The target is a gamma-glutamylcyclotransferase AIG2-like domain-containing protein from Arenibacter, possibly represented here by a single domain. Its site combines several helices with strand and loop residues, and the binder is a nanobody of 113 residues, numbered sequentially rather than by an antibody scheme. All structures and outcomes are computed, so every statement about binding is a prediction and not a measurement.

Target sequence: MNGKSTIKIQEGKVGMIGYGMLSSLESLEEILGRKYEDPTYWIHLSGLQRAWNFVAPNNDPNFPAEYINYESFYLKNNSAIPYEKSIFLNIIENKDIRLNCTLYFLTHEELALFDQFELGYTRIDVTDRVEEYNFENGKVYAYKALPEYEYDDINDGDKSIIEKRYLDLVLASYDKLGKEHKLEFEQSTLPHDPKLVAPVIHRKIRE

Starting nanobody sequence: QVQLQESGGGLVQPGGSLRLSCAASGTTYNLVSAGWYRQAPGKERELVASIIGSYRETYAESVEGRFTISRDNVKNTLYLQMNSLKPEDTAMYYCRDYRSGSWGQGTQVTVSS

A model of the two together, with the target as the first chain:
């Protein structure tokens, strides 16, 4: 325990990492349905890197129908052009990188709300990767893509899109934290291809 | 037990606007994944608009550009702003919470020429 503070996790609580959109307190509170009044911690995870390589088909039958029963189009020159897959942030192993992120403490029931939101992801135990703190009485989790949604190559033309609104929310969360946090985000994130970013619309499939 | 209460319906002339509200109670979470549906007489209930998380909105083609779904996390209330209303928008409008599967009781929108 040399040089590290210890956090005793409150009974019935668990740590959750925000490394993308969930680094925003506003985004966290939207899902929680309450004000988050516990401390928020800014920490680093050793050996993890952000990557734009969670990719899911827009009509993936493994997801609930309410979440996928639509057609997706990106907007270009006043045209709506169909696309097949959506790209989101993930974390991958990289021993040379430290990932700047937010740490929250939630009840187990509250964390289950995020399981429902993080379709195609799974919790991984990152307790021992936190550089600033040791923990007693609990674990710290982050959401990582399931293997079937983790892609190495996203060079399929216009078939895979990063939703501009999603990217903007992620970038705004780090901009709000200031220049140093934004620079660390850039240094710990594999860059996305800007051509993959577009405004999108989703239309309900006609029955 | 999630309870959903719609309001804001009414009679409006073509080209007019209404804002529907769906207030959620009996839950510890916000309506982060939810939608608005409508049902005209003799028709099946159809999706009008949905929101999933903070960023993804889905619209029926017939309302695209005219209707906007939004949410107020402080009031735990889902909204549907309806502009440029047409007679074919006449229906009972319902909200649905996707997490619980619960429905509201509905609010009537009538667009008369």
């Amino acid at each position: 325990m040399n040089g590290k503070s210890t956090i005793k996790i409150q009974e019935g609580k668990v740590g959750m990492i925000g490394y993308g959109m969930l680094s925003s307190l506003e985004s966290l509170e939207e899902i929680l349905g309450r004000k988050y009044e516990d401390p928020t911690y800014w920490i680093h995870l050793s050996g993890l890197q952000r990557a734009w390589n969670f990719v899911a088909p827009n009509n993936d039958p493994n997801f609930p129908a309410e979440y996928i029963n639509y057609e997706s189009f990106y907007l270009k020159n006043n045209s709506a052009i169909p696309y097949e897959k959506s790209i989101f942030l993930n974390i991958i192993e990289n021993k040379d990188i430290r990932l700047n992120c937010t740490l929250y403490f939630l009840t187990h029931e509250e964390l289950a709300l995020f399981d429902q939101f993080e379709l195609g992801y799974t919790r991984i135990d990152v307790t021992d990767r936190v550089e600033e703190y040791n923990f007693e009485n609990g674990k710290v989790y982050a959401y990582k893509a399931l293997p079937e949604y983790e892609y190495d190559d996203i060079n399929d033309g216009d078939k895979s899109i990063i939703e501009k609104r999603y990217l903007d929310l992620v970038l705004a969360s780090y901009d709000k934290l200031g220049k140093e946090h934004k620079l660390e985000f850039e240094q710990s994130t594999l860059p996305h291809d800007p051509k993959l970013v577009a405004p999108v619309i989703h239309r309900k499939i006609r029955e | 037990q999630v309870q959903l209460q719609e309001s804001g319906g009414g009679l409006v002339q073509p080209g007019g606007s209404l804002r529907l509200s769906c207030a959620a109670s009996g839950t510890t979470y916000n309506l982060v994944s939810a939608g608005w549906y409508r049902q005209a007489p003799g028709k099946e209930r159809e999706l009008v608009a949905s929101i999933i998380g903070s960023y993804r909105e889905t619209y029926a083609e017939s309302v695209e550009g005219r209707f906007t779904i939004s949410r107020d996390n402080v009031k735990n209330t889902l909204y549907l702003q309806m502009n440029s209303l047409k007679p074919e928008d006449t229906a009972m409008y319902y909200c649905r919470d996707y997490r619980s599967g619960s429905w509201g009781q509905g609010t009537q929108v009538t667009v008369s020429s």

The starting design is the first baseline. Its CDR2 makes much of the interface, reaching the target's Tyr67, Tyr70 and Phe88, the region from Glu163 to Leu169, and the strand around His202. Each mutant changes the binder alone and replaces the baseline only if it ranks higher.

The first mutant combines I52Y, G53L, Y55W and R56G. Ile52 rests on the target's Tyr67, Gly53 grazes its Phe117, and Tyr55 lies among its Met21, Phe88, Glu163, Arg165, Tyr166 and Leu169. Arg56 hydrogen-bonds to the target's Tyr70, Ser86 and His202 and forms a salt bridge with Glu163. Versus the baseline, the mutant is predicted to bind worse. It has no reliable pose, and glycine's inability to replace the arginine's bonds is one possible cause.

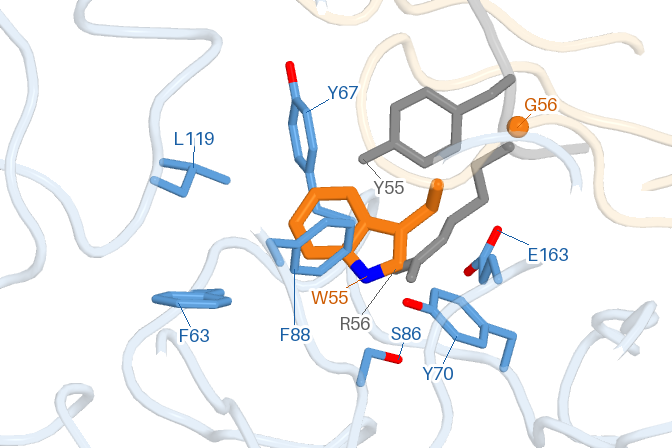
Y55W and R56G, laid onto the earlier pose near the target's Tyr70, Phe88 and Glu163, with old side chains gray, new ones orange and target residues blue. In every panel, a dashed line is a polar contact in that particular model; the text goes by what most predictions agree on, which may be fewer bonds.

I52A and Y55W shorten the side chain on the target's Tyr67 and enlarge the ring beside its Phe88. Following these changes, the binder is expected to bind more weakly. Its placement is again uncertain, although Arg56 remains. Lost packing at position 52 could be responsible, but the changes cannot be separated.

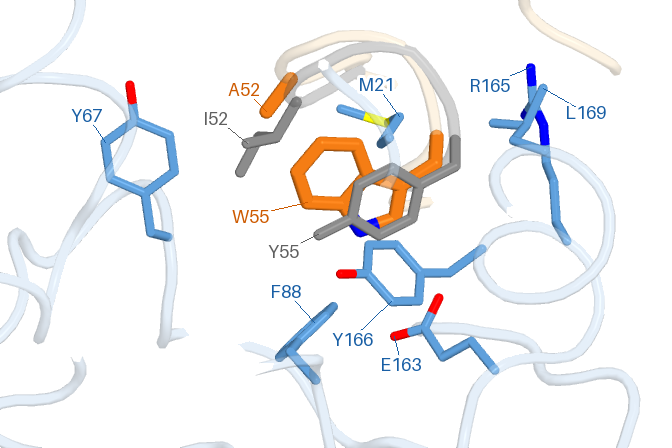
Y55W and I52A, with the target's Tyr67, Phe88 and Tyr166.

G53L adds a side chain near the target's Phe117, while T58V removes a hydroxyl beside its Tyr70, His202 and Arg203. Carrying both, the binder is predicted to attach far more firmly, and it becomes the baseline. Leu53 packs against the target's Tyr67, Phe117 and Leu119, Val58 keeps the threonine's partners, and the binder's Ser33 gains a hydrogen bond to Tyr67. Filling a hydrophobic gap is a likely explanation, though valine may also contribute.

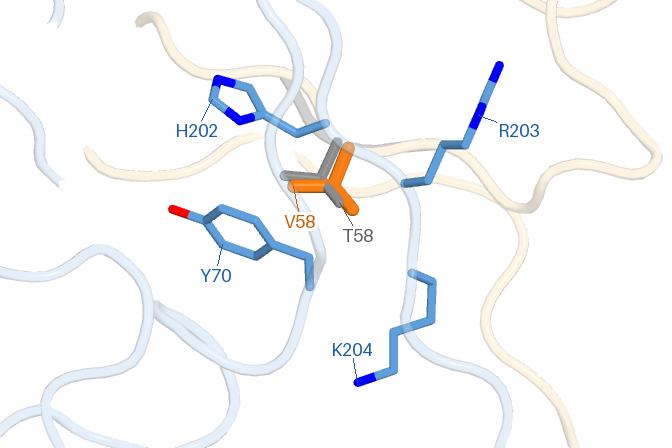
T58V, with the target's Tyr70, His202, Arg203 and Lys204.

Y29M, Y55F, Y59P and R99T come next. Tyr29 touches the target's Leu113, Tyr55 sits against its Phe88 and Tyr166, the Tyr59 backbone pairs with its His202 and Lys204, and Arg99 skims its Leu113 and Gln116. With these in place, the modelled binder plausibly binds worse. Met29 reaches more hydrophobic surface and Phe55 keeps the tyrosine's contacts, but Pro59 loses the bond to His202. Proline has no amide hydrogen, which probably weakens the strand pairing.

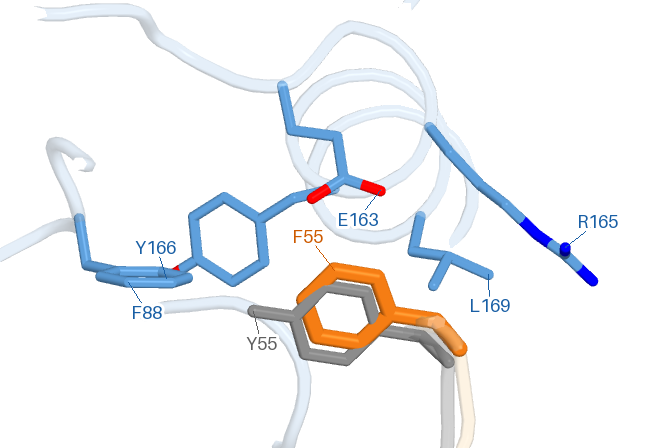
Y55F, with the target's Phe88, Glu163, Arg165, Tyr166 and Leu169.

S33R and E57N replace a CDR1 serine bonded to the target's Tyr67 and a CDR2 glutamate paired with its Arg165. The computed result is probably a weaker binder than the baseline. Arg33 forms a salt bridge with the target's Glu66, but the binder's Arg96 loses its own, and Asn57 only brushes Arg165. The new charge pair appears to displace an existing one while another is given up.

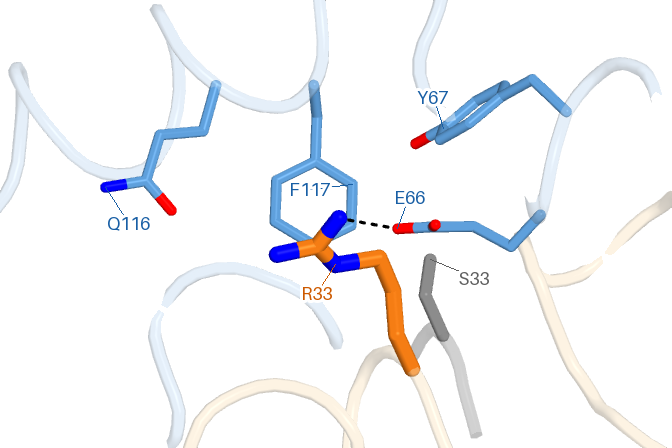
S33R, with the target's Glu66, Tyr67, Gln116 and Phe117.

I52M, L53V, R56Q and E57Q alter the residues that pack on the target's Tyr67 and Phe117 and those that pair with its Glu163 and Arg165. Versus the baseline, predicted binding is far worse. No dependable pose emerges, perhaps because glutamine cannot sustain the salt bridges and valine has less reach than leucine.

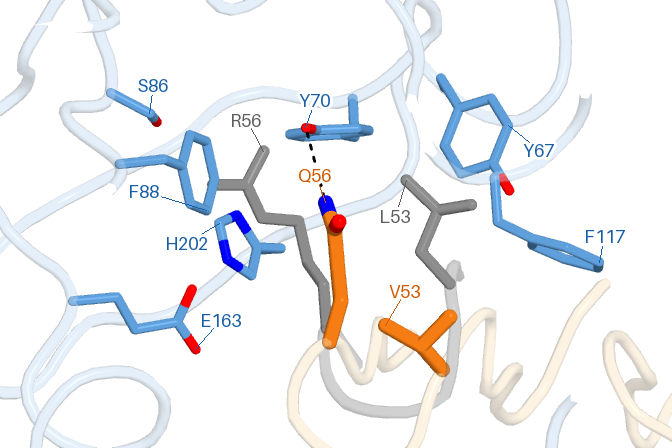
R56Q and L53V, with the target's Tyr67, Tyr70, Phe117 and Glu163.

N30F replaces a CDR1 asparagine bonded to the backbone of the target's Glu30, and I52Q makes the residue on its Tyr67 polar. Following these changes, the binder is predicted to bind much more weakly. Phe30 makes only glancing contact. Gln52 still meets Tyr67 and bonds to the target's Glu66 backbone, but the binder's Ser33 and Leu53 stop packing on Tyr67, suggesting a loosened cluster around that ring.

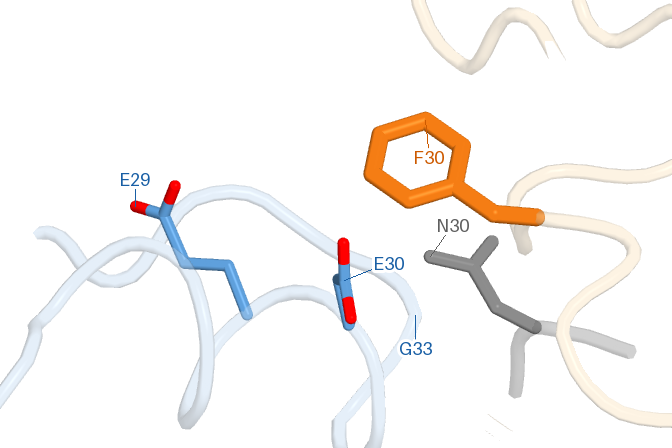
N30F, with the target's Glu29, Glu30 and Gly33.

S33T, Y55S, R56P and V58S affect Ser33 on the target's Tyr67, Tyr55 on its Phe88, Arg56 at its Glu163 and Val58 on its Tyr70. Carrying them, the binder is expected to attach far less firmly. It cannot be placed with confidence, plausibly because CDR2 loses both aromatic bulk and a buried charge partner for Glu163.

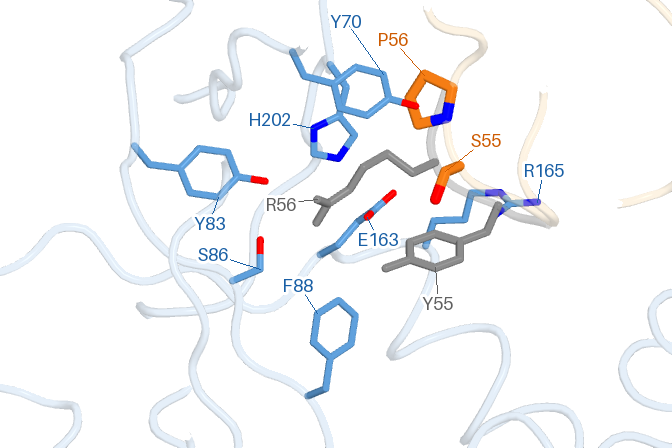
R56P and Y55S, with the target's Tyr70, Ser86, Phe88 and Glu163.

I52K, L53G, Y55W and V58T put a charge where Ile52 meets the target's Tyr67, enlarge the ring by its Phe88, and restore the original residues facing its Phe117 and Tyr70. With these in place, modelled binding is far worse. The pose is unresolved, and reversing the earlier gain may account for part of the loss.

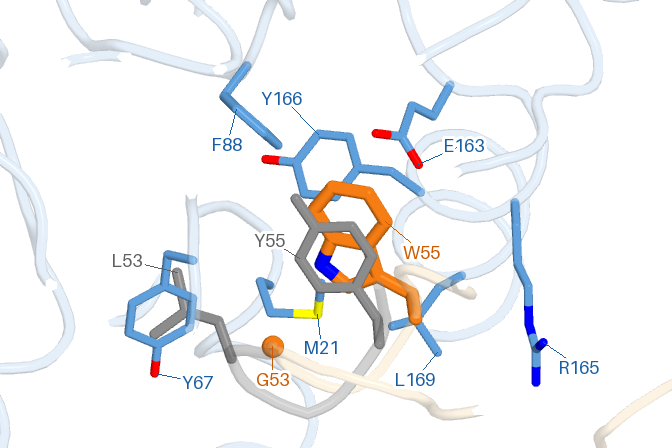
Y55W and L53G, with the target's Tyr67, Phe88 and Tyr166.

Y29N and S54T change a tyrosine on the target's Leu113 and a serine loosely adjoining its Met21, Glu30 and Phe117. The mutant is predicted to bind about as well as the baseline, which is retained. Asn29 still touches Leu113 and Thr54 packs on Glu30, while the binder's Asn30 and Ser33 lose hydrogen bonds. Small gains and losses may cancel.

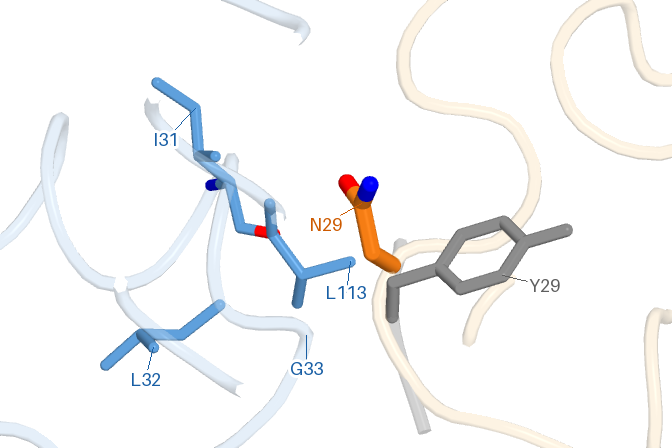
Y29N, with the target's Ile31, Leu32, Gly33 and Leu113.

S54H, Y55W, Y59L and R99K involve the same serine, the ring by the target's Phe88, the residue paired with its strand, and the CDR3 arginine near its Gln116. Versus the baseline, this mutant is predicted to bind better, and all four changes carry forward. His54 bonds to the target's Glu30 and packs on its Met21 and Phe117, Trp55 adds contact with Met21, Leu59 preserves the backbone pairing, and Lys99 bonds to Gln116. Fuller packing may explain the gain. Tryptophan evidently fits, so its earlier poor showings probably reflect the accompanying changes, which always included loss of Ile52.

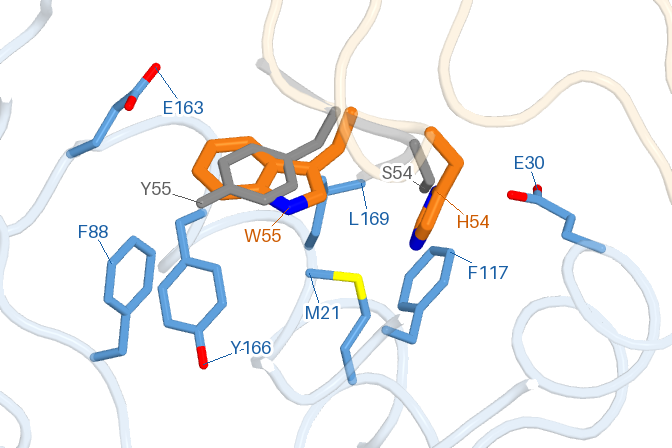
Y55W and S54H, with the target's Met21, Glu30, Phe88 and Phe117.

H54T and L59V shrink the histidine bonded to the target's Glu30 and the leucine paired with its His202 and Lys204. Following these changes, the binder is expected to bind more strongly, and it becomes the baseline. Thr54 retains only packing on Glu30, and Val59 keeps the backbone bonds. The contacts do not explain the improvement, although valine's preference for strand geometry might help.

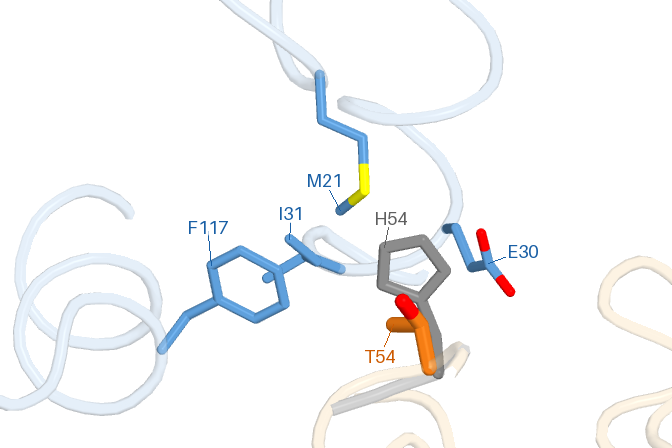
H54T, with the target's Met21, Glu30, Ile31 and Phe117.

N30E, V32R, L53Y and Y98A replace Asn30 and Val32 near the target's Glu30, Leu53 on its Tyr67 and Phe117, and Tyr98 of CDR3 on its Glu66 and Tyr67. Carrying them, the binder is predicted to attach far less firmly. Arg32 and Tyr53 both reach Tyr67, but the binder's Ser33 leaves it, and the new glutamate and alanine make no lasting contact. The glutamate may be repelled by the acidic target helix, while alanine is probably too short.

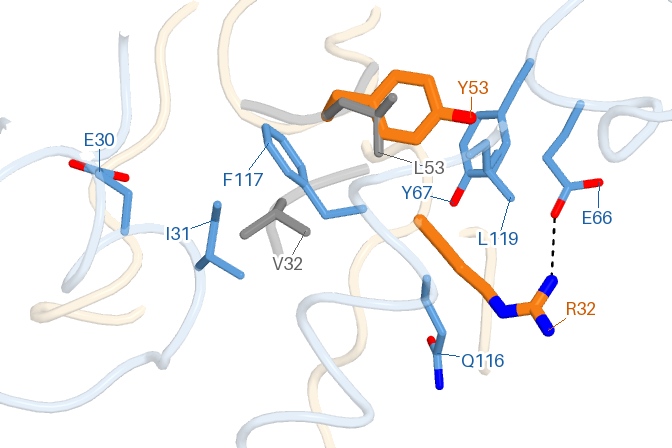
L53Y and V32R, with the target's Glu30, Tyr67, Phe117 and Leu119.

Y29E, N30F, I52V and Y98F alter Tyr29, now only loosely near the target's Leu113, Asn30 at its Glu30 backbone, and Ile52 and Tyr98 on its Tyr67. With these in place, the modelled binder plausibly binds far worse. Positions 29 and 30 disengage, Val52 stays on Tyr67, and Phe98 keeps only Glu66. The binder's Ser33 hydrogen bond and Arg96 salt bridge also disappear, suggesting that both CDR1 and CDR3 are disturbed.

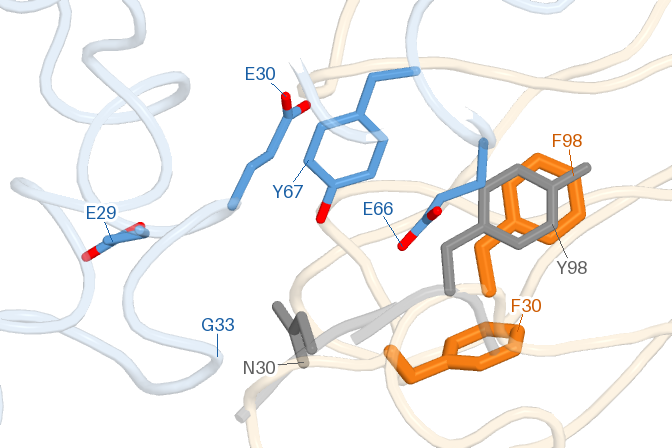
N30F and Y98F, with the target's Glu30, Gly33, Glu66 and Tyr67.

V32L enlarges a residue lightly touching the target's Glu30 and Ile31, and R56E reverses the charge facing its Glu163. The computed result is a much weaker binder than the baseline. There is no trustworthy pose, and repulsion from Glu163, together with loss of the arginine's hydrogen bonds, is the likeliest reason.

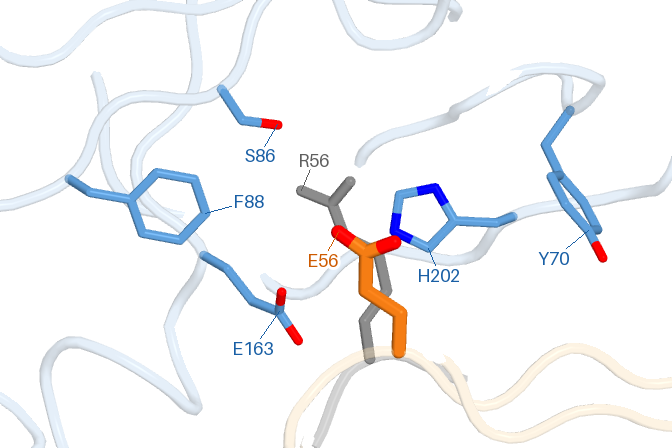
R56E, with the target's Tyr70, Ser86, Phe88, Glu163 and His202.

T54S, W55Y, V58T and V59Y restore the starting residues where the baseline meets the target's Glu30, Phe88, Tyr70 and His202. Versus the baseline, predicted binding is far worse. Ser54 bonds to Glu30 and Thr58 keeps its partners, but Tyr55 misses Met21 and Phe88, Tyr59 loses the His202 bond, and Leu53 leaves Tyr67. The replaced residues seem collectively to seat CDR2 better.

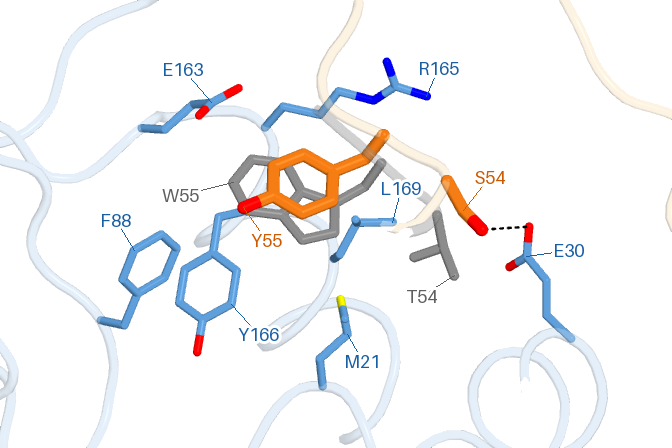
W55Y and T54S, with the target's Met21, Glu30, Phe88 and Tyr166.

N30S and Y98M change the asparagine at the target's Glu30 and Gly33 and the tyrosine on its Glu66 and Tyr67. Following these changes, the binder is predicted to bind much more weakly. Ser30 keeps the hydrogen bond but not the Gly33 packing, Met98 merely skirts the tyrosine's partners, and the binder's Glu61 loses its backbone bond to the target's Lys204. Loss of the ring may matter, but every change at position 98 accompanies one at position 30, so neither is isolated.

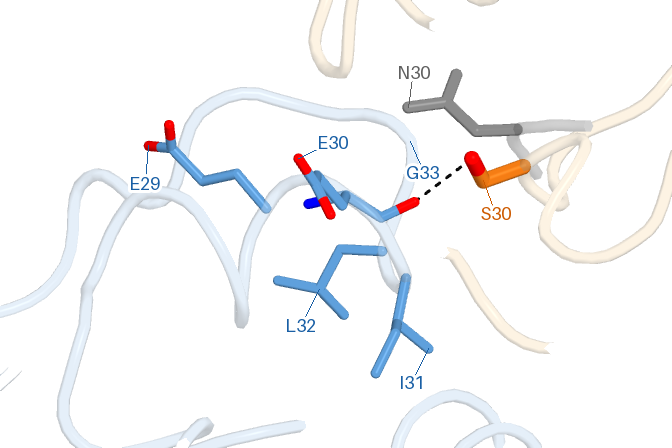
N30S, with the target's Glu29, Glu30, Ile31, Leu32 and Gly33.

The best design is therefore the baseline established by H54T and L59V. It differs from the start by G53L, S54T, Y55W, T58V, Y59V and R99K, has a confidently modelled interface, and is predicted to bind far better.

Final nanobody sequence: QVQLQESGGGLVQPGGSLRLSCAASGTTYNLVSAGWYRQAPGKERELVASIILTWREVVAESVEGRFTISRDNVKNTLYLQMNSLKPEDTAMYYCRDYKSGSWGQGTQVTVSS

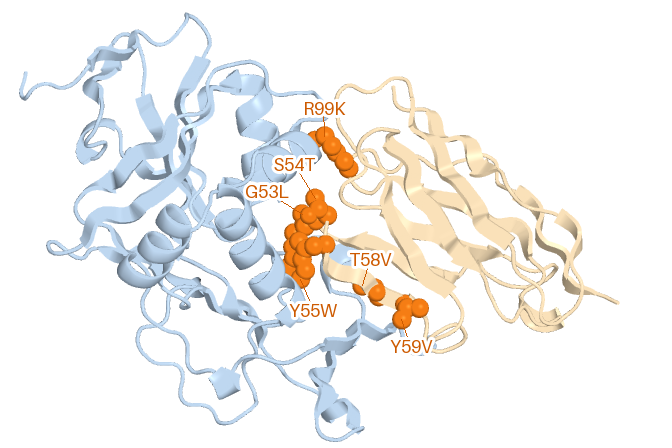
The final complex, with the target pale blue, the binder pale orange and side chains that differ from the start shown as orange spheres.

Because changes always come in groups, the preferences of individual positions remain inferences. The predictions favor an interface carried by CDR2, with Ile52 and Leu53 providing hydrophobic cover for the target's Tyr67 and Phe117, and Trp55 filling the space among its Met21, Phe88, Tyr166 and Leu169. They favor Arg56 facing the target's Glu163 and Glu57 facing its Arg165, with valines at 58 and 59 along the His202 strand. Position 54 is more tolerant, with threonine in the best design. At the edges, they favor keeping the binder's Asn30, Ser33, Arg96 and Tyr98, with Lys99 reaching the target's Gln116. They disfavor proline in the paired strand, neutralizing or reversing the CDR2 charges, and replacing Ile52, Asn30 or Tyr98, since every mutant that does so ranks below its baseline.